Scientist: The target's site has a glycine partway along a helix, a spot with no side chain among leucines and charged residues. The protein is a DNA-directed RNA polymerase RBP11-like dimerisation domain-containing protein from Opisthokonta.

Its sequence is: MTMNNDELREEFPRLKRVNEYQVSIGNEDHTLMNILRYSINKKCEDVEYCGYTIPHPSEQISLFNVQFRESYKQNSENVYAALIEGLEGVEMIGKRLLEEIENFNK

The starting minibinder, 79 residues long, is: SEDAAIDEVERRMLRIIEALAEEIEAAEEAADDDDDDEIGKALLKIMRIILGILLSVFELKRLIRKLKKKKDDDDDDDQ

In silico complex, binder last:
């Protein structure tokens, strides 16, 4: 039995497109997913609904949904843009918190 | 190629962030023998969690960019 190209890429894709409003994210649980959901809802005014589920907690795969308002085009490109904007918001929060902790310990 | 050079830089950054997380974990263990530093111990644990989150953010942004690049390559095909 020979392995196909996807298996030879070392591991399953940690980030995979599911459809026009949904991606799967591996090796994450409620910690990052909750913060990412919060960040997208705060930063992306074109997003009407952002949520996630972890259908099989033992597998650590999250299904993340981004649904835009009717006046905004619903496609994977816009979902990717919303994810990046949300992740940049999480990054900014984390970096600011680290900076505040370092200043506090001085 | 340019893509290979960008991937290499990102892998180095991930290794640096992981090394920092390991140093925070070691500092956490060293602080366990001092009861009057309970706030310091909690802050170290919080910093470790934040660093783990930042590692995940960095990796996910990289993966999303790869997905967008695959779509752009497909769209560049002749009509």
């Amino acid at each position: 039995m020979t392995m196909n190209n996807d298996e030879l890429r070392e591991e399953f894709p940690r980030l995979k497109r599911v459809n026009e409003y949904q991606v799967s994210i591996g090796n994450e649980d409620h910690t990052l997913m909750n913060i990412l959901r919060y960040s997208i809802n705060k930063k992306c005014e074109d997003v009407e609904y952002c949520g996630y589920t972890i259908p099989h907690p033992s597998e650590q795969i999250s299904l993340f949904n981004v649904q835009f308002r009717e006046s905004y085009k619903q496609n994977s490109e816009n979902v990717y843009a919303a994810l990046i904007e949300g992740l940049e918001g999480v990054e900014m929060i984390g970096k600011r918190l680290l900076e505040e902790i370092e200043n506090f310990n001085k | 190629s340019e893509d290979a050079a960008i991937d290499e830089v990102e892998r180095r950054m991930l290794r640096i962030i992981e090394a920092l997380a390991e140093e925070i974990e070691a500092a956490e263990e060293a602080a366990d023998d001092d009861d009057d530093d309970e706030i310091g111990k909690a802050l170290l644990k919080i910093m470790r969690i934040i660093l783990g989150i930042l590692l995940s953010v960095f990796e996910l942004k990289r993966l999303i960019r790869k997905l967008k690049k695959k779509k752009d390559d497909d769209d560049d095909d002749d009509q």

How does it sit there?

Colleague: The binder's second helix runs from the target's F104, past that glycine, G94, to Y80. All structures and binding outcomes here are computed, not measured. Each mutant is made from the best design so far, the reference, and compared with it.

Scientist: What does S56->P do? The binder's S56 hydrogen-bonds to the target's E28.

Colleague: The modelled interaction gets weaker, and no reliable placement emerges. Proline lacks both the hydroxyl and a backbone NH, so it probably disturbs the helix as well as losing that bond.

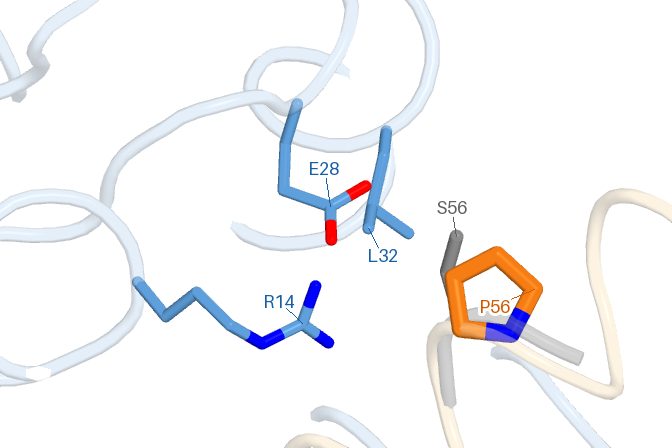
S56->P near the target's R14, E28 and L32, with the old side chain gray, the new one orange and target residues blue. Dashes in these pictures mark polar contacts in a single prediction; the description keeps to bonds found in a majority of the models.

Scientist: And L54->W? The leucine lies against the target's E91 and G94.

Colleague: That mutant is predicted to bind more tightly and becomes the reference. Tryptophan keeps both contacts, reaches the target's K95 and hydrogen-bonds to the E91 backbone. The glycine plausibly leaves room for a broad ring. Elsewhere, binder I39 meets target F104, and binder K61 meets target I84.

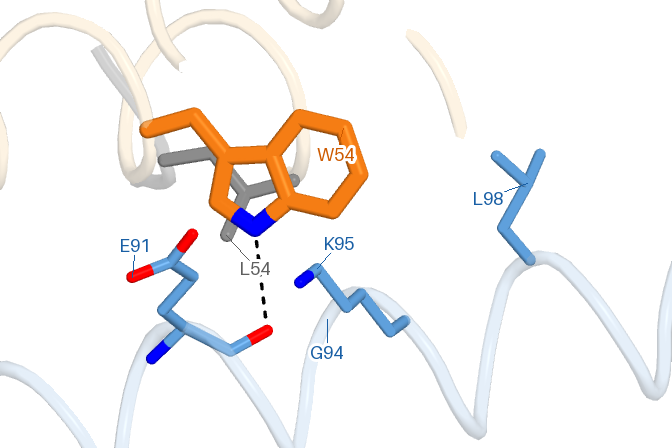
L54->W beside the target's E91, G94, K95 and L98.

Scientist: What about M47->R, where methionine touches the target's L98 and I101?

Colleague: Predicted binding is far weaker, with no trustworthy arrangement of the chains. In this design, a charge may be hard to accommodate against those greasy residues.

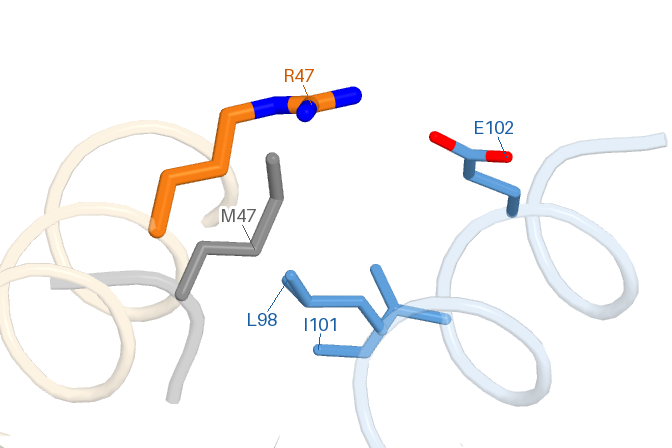
M47->R near the target's L98, I101 and E102.

Scientist: Take L43->K with K61->R. L43 touches the target's I101 and F104, while K61 touches I84 and L87 and forms a salt bridge with E91.

Colleague: The modelled interaction gets stronger, and both substitutions carry forward. K43 keeps the leucine's contacts and adds a hydrogen bond to the target's I101 backbone. R61 keeps its hydrophobic neighbours but pairs with E88 instead. Binder M47 leaves target L98, and binder K70 is no longer near the like-charged target R9. Long side chains with charged tips may suit both spots, but neither substitution can be credited alone.

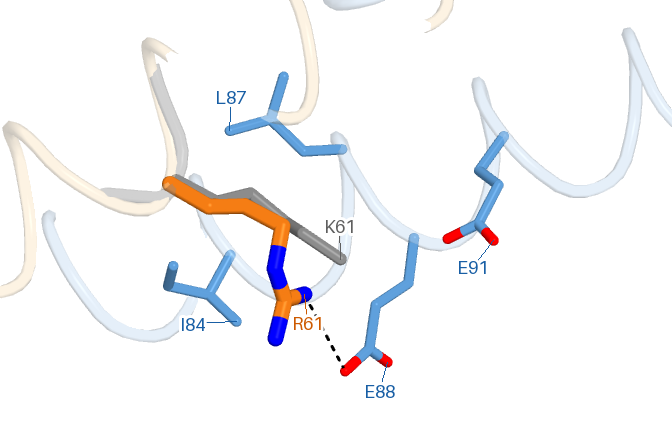
K61->R among the target's I84, L87, E88 and E91.

Scientist: Suppose we go back with W54->L? The ring covers the target's E91, G94 and K95 and bonds to the E91 backbone.

Colleague: The mutant is predicted to bind far more weakly. Leucine retains only the E91 contact, without the hydrogen bond, which suggests that the ring's breadth and its NH matter.

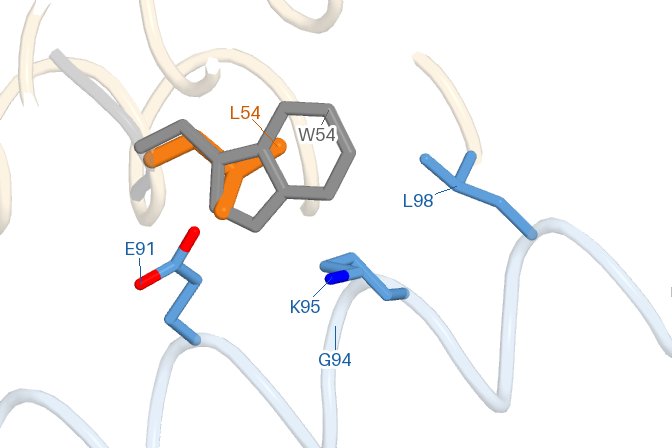
W54->L beside the target's E91, G94, K95 and L98.

Scientist: How does K43->Y fare? The lysine rests on the target's I101 and F104 and bonds to the I101 backbone.

Colleague: The modelled interaction becomes much weaker, and the binder finds no dependable position. A rigid ring probably cannot reach that backbone as a flexible lysine does, and may crowd the site.

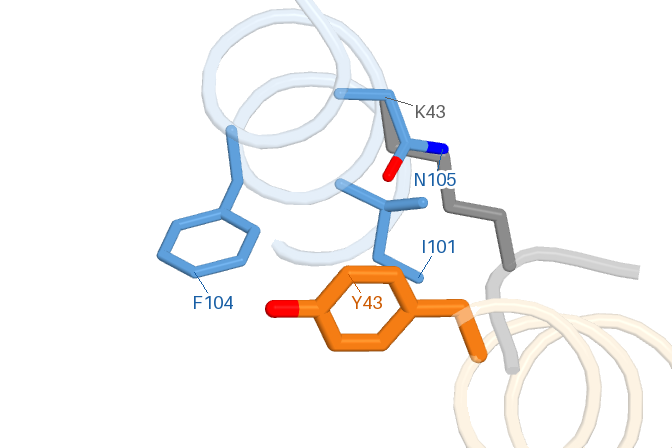
K43->Y near the target's I101, F104 and N105.

Scientist: What of I46->K with L60->F? I46 touches the target's I101, and L60 its L87.

Colleague: Together they are expected to bind far more weakly, and the complex is uncertain. A charge in a hydrophobic contact or an oversized ring could be responsible, and this mutant cannot separate them.

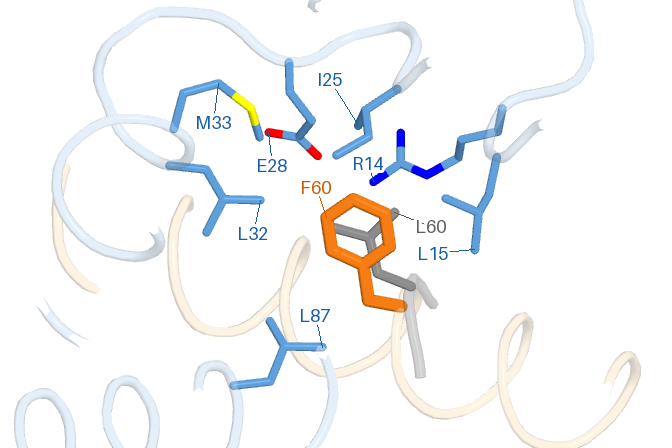
L60->F amid target residues including R14, I25, L32 and L87.

Scientist: And I39->V, at the isoleucine against the target's F104?

Colleague: Predicted binding is about the same, so the reference stays. Valine still reaches F104, and the missing carbon appears to matter little.

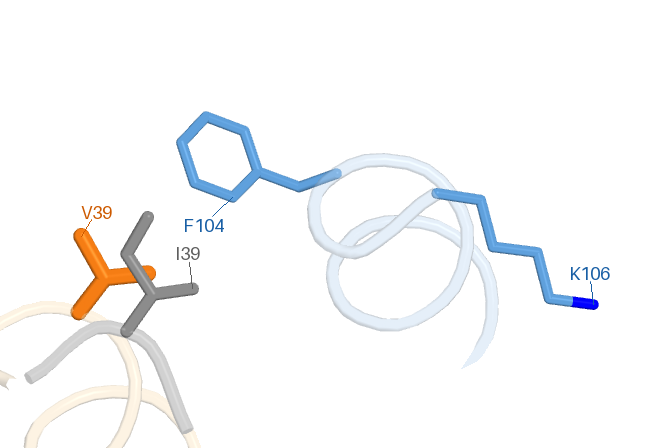
I39->V near the target's F104 and K106.

Scientist: Consider S56->A with L67->A. The serine bonds to the target's E28, and the leucine touches L15 and Y80.

Colleague: The pair leaves the modelled interaction far weaker, with no convincing fit. Alanine can neither make the serine's bond nor fill the leucine's space, but their shares of the loss are unknown.

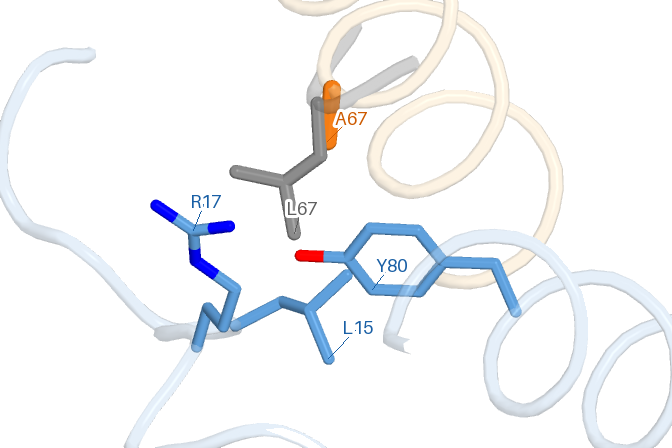
L67->A near the target's L15, R17 and Y80.

Scientist: What happens with I64->G? The isoleucine sits among the target's L15, Y80, L83 and I84.

Colleague: It is predicted to bind much more weakly, and its placement is unreliable. Glycine would empty that hydrophobic pocket and also tends to loosen helices.

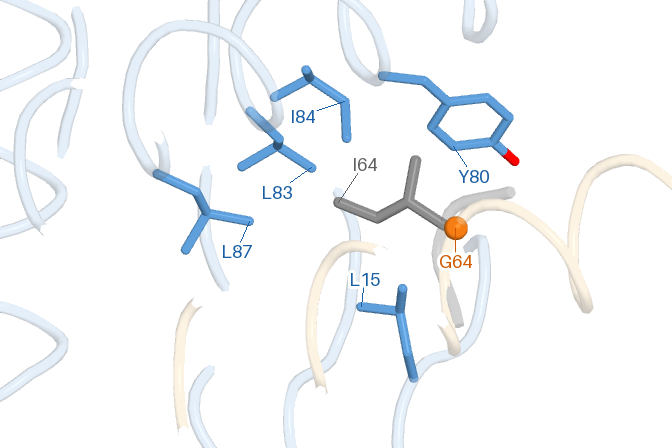
I64->G laid onto the earlier design's pose, with the target's L15, Y80, L83, I84 and L87.

Scientist: What does M47->R do in the present reference, where methionine touches only the target's I101?

Colleague: This time the modelled interaction gets stronger, and R47 joins the reference. Arginine keeps the I101 contact, presumably through its hydrocarbon stem. With K43 and R61 present, methionine no longer touches L98, so the position may be more open to a charge. The contacts don't explain the gain itself, but the background evidently matters.

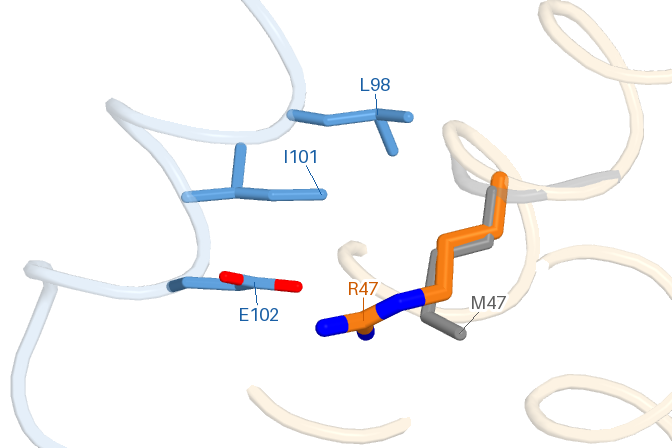
M47->R beside the target's L98, I101 and E102.

Scientist: And S56->R? The serine now hydrogen-bonds to the target's R14 and E28.

Colleague: The modelled interaction is essentially unchanged, and serine stays. Arginine forms salt bridges with the target's E28 and D29 and touches L32. Those gains may merely offset the serine's lost bonds.

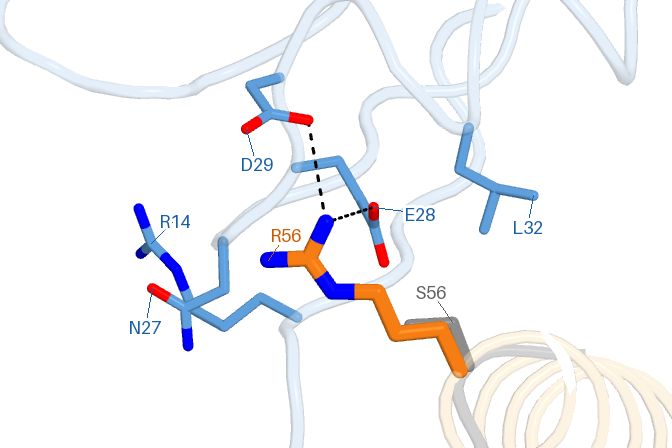
S56->R near the target's R14, E28, D29 and L32.

Scientist: How about D37->R, in a binder loop with no lasting target contact?

Colleague: The mutant is predicted to bind more weakly. Arginine finds no steady partner either, while binder L60 loses target I25. The effect may be indirect, and the contacts give no clear cause.

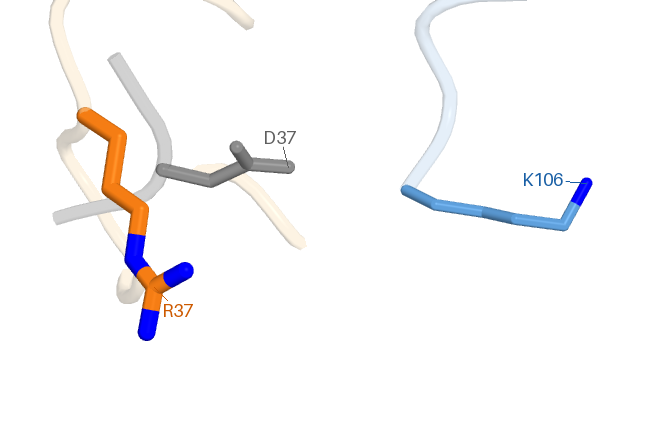
D37->R with the target's K106.

Scientist: What about L20->F? That leucine, on the binder's first helix, touches the target's L98.

Colleague: The modelled interaction gets far weaker. Phenylalanine still touches L98, and binder R47 now does too, but W54 loses it, and binder R12 loses its salt bridge with target E91. The bulkier ring probably displaces its neighbours.

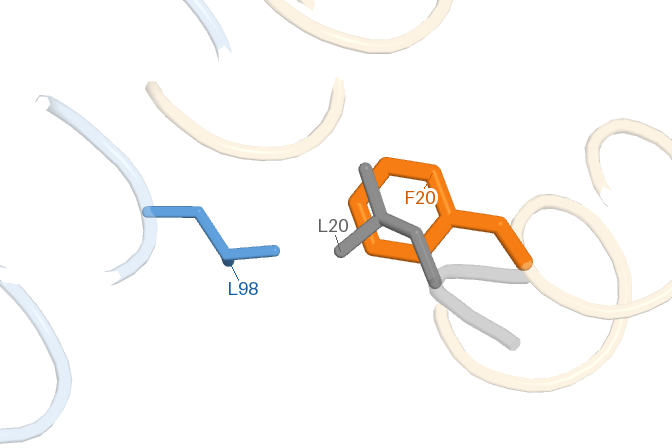
L20->F beside the target's L98.

Scientist: And W54->N? Tryptophan here spans the target's E91, G94, K95 and L98, with its bond to the E91 backbone.

Colleague: Binding is predicted to be much weaker, and no credible complex forms. Asparagine can donate a hydrogen bond, but is probably too short and polar to cover this surface.

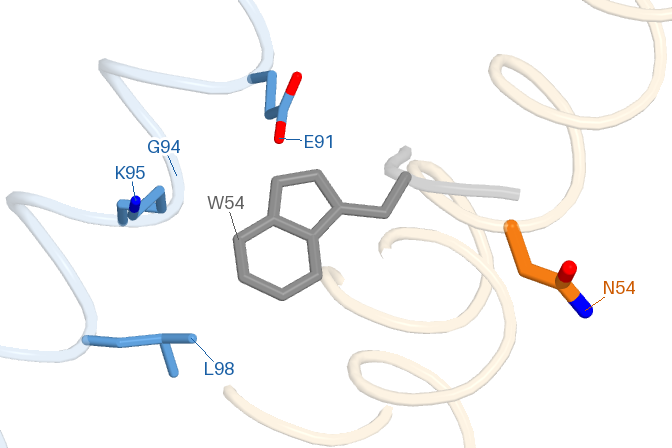
W54->N laid onto the earlier design's pose, with the target's E91, G94, K95 and L98.

Scientist: Suppose S56->R comes with I64->G? S56 bonds to the target's R14 and E28, and I64 contacts L15, Y80, L83 and I84.

Colleague: That mutant is expected to bind far more weakly, with its position unresolved. Since R56 alone changes little and G64 alone is very damaging, the glycine is the likely cause.

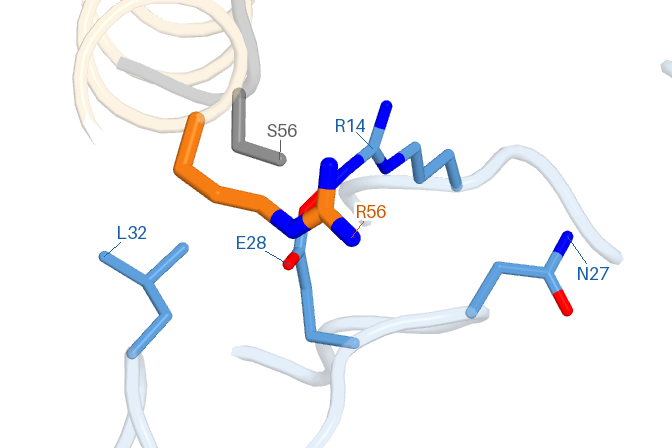
S56->R laid onto the earlier design's pose, with the target's R14, N27, E28 and L32.

Scientist: And I64->G with D72->R? I64 fills that same pocket, while D72 has no regular target partner.

Colleague: Again the modelled interaction is far weaker and the arrangement uncertain. The emptied pocket could account for it, leaving the arginine's own effect unknown.

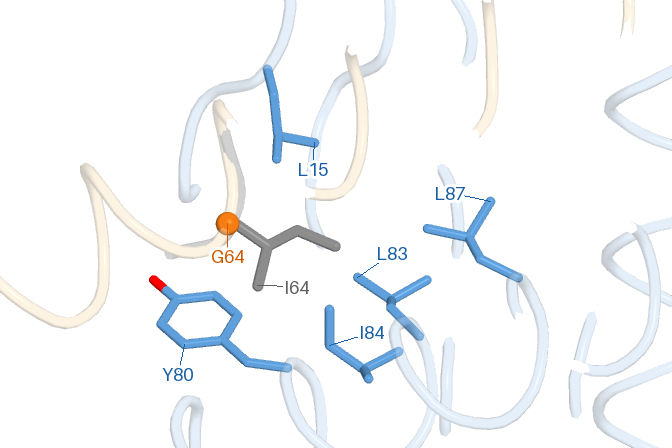
I64->G laid onto the earlier design's pose, near the target's L15, Y80, L83 and I84.

Scientist: What about I6->L with K70->R? Neither binder residue has a steady contact with the target.

Colleague: The pair is predicted to bind more tightly, and both are kept. Neither new residue settles against the target, so the contacts don't explain the gain, and neither can be singled out.

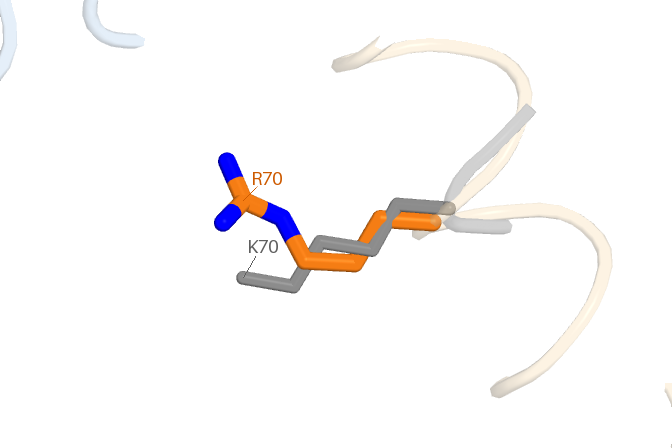
K70->R, with no target residue close enough to be drawn.

Scientist: Which design comes out best overall?

Colleague: That one, carrying I6->L, L43->K, M47->R, L54->W, K61->R and K70->R. It is predicted to bind far more tightly than the start, with a confidently modelled interface.

Its sequence is: SEDAALDEVERRMLRIIEALAEEIEAAEEAADDDDDDEIGKAKLKIRRIILGIWLSVFELRRLIRKLKKRKDDDDDDDQ

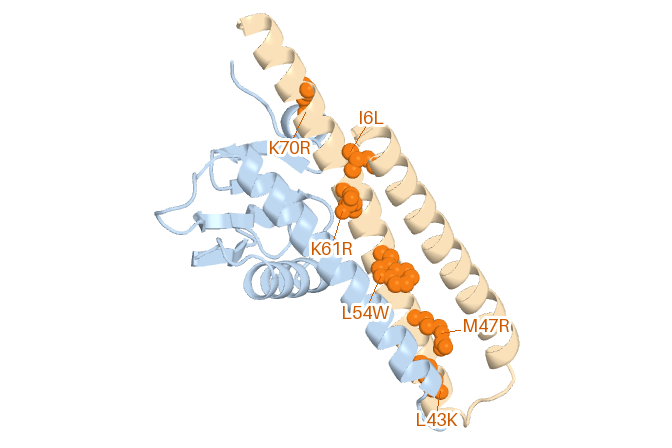
The whole final complex, with the target pale blue, the binder pale orange and side chains that differ from the start as orange spheres.

Scientist: So what does this target want from a binder?

Colleague: The predictions favor a helix with a hydrophobic face and polar edges. The clearest preferences are tryptophan at binder position 54, covering the target's G94 and bonding to the E91 backbone, and isoleucine at 64, filling the pocket of L15, Y80, L83 and I84. The binder's I46, I50, V57, L60 and L67 extend that face, though their individual importance is untested.

At the edges, the favored design has binder K43 reaching the target backbone at I101 and F104, and R61 pairing with target E88, though these arrive together. Arginine at 47 is favored only once they are present. Binder position 56 accepts serine or arginine facing target E28, and 39 accepts isoleucine or valine.

The predictions argue against leucine or asparagine at binder position 54, glycine at 64, proline at 56, arginine at 37, and swapping in aromatic rings at 20 or 43.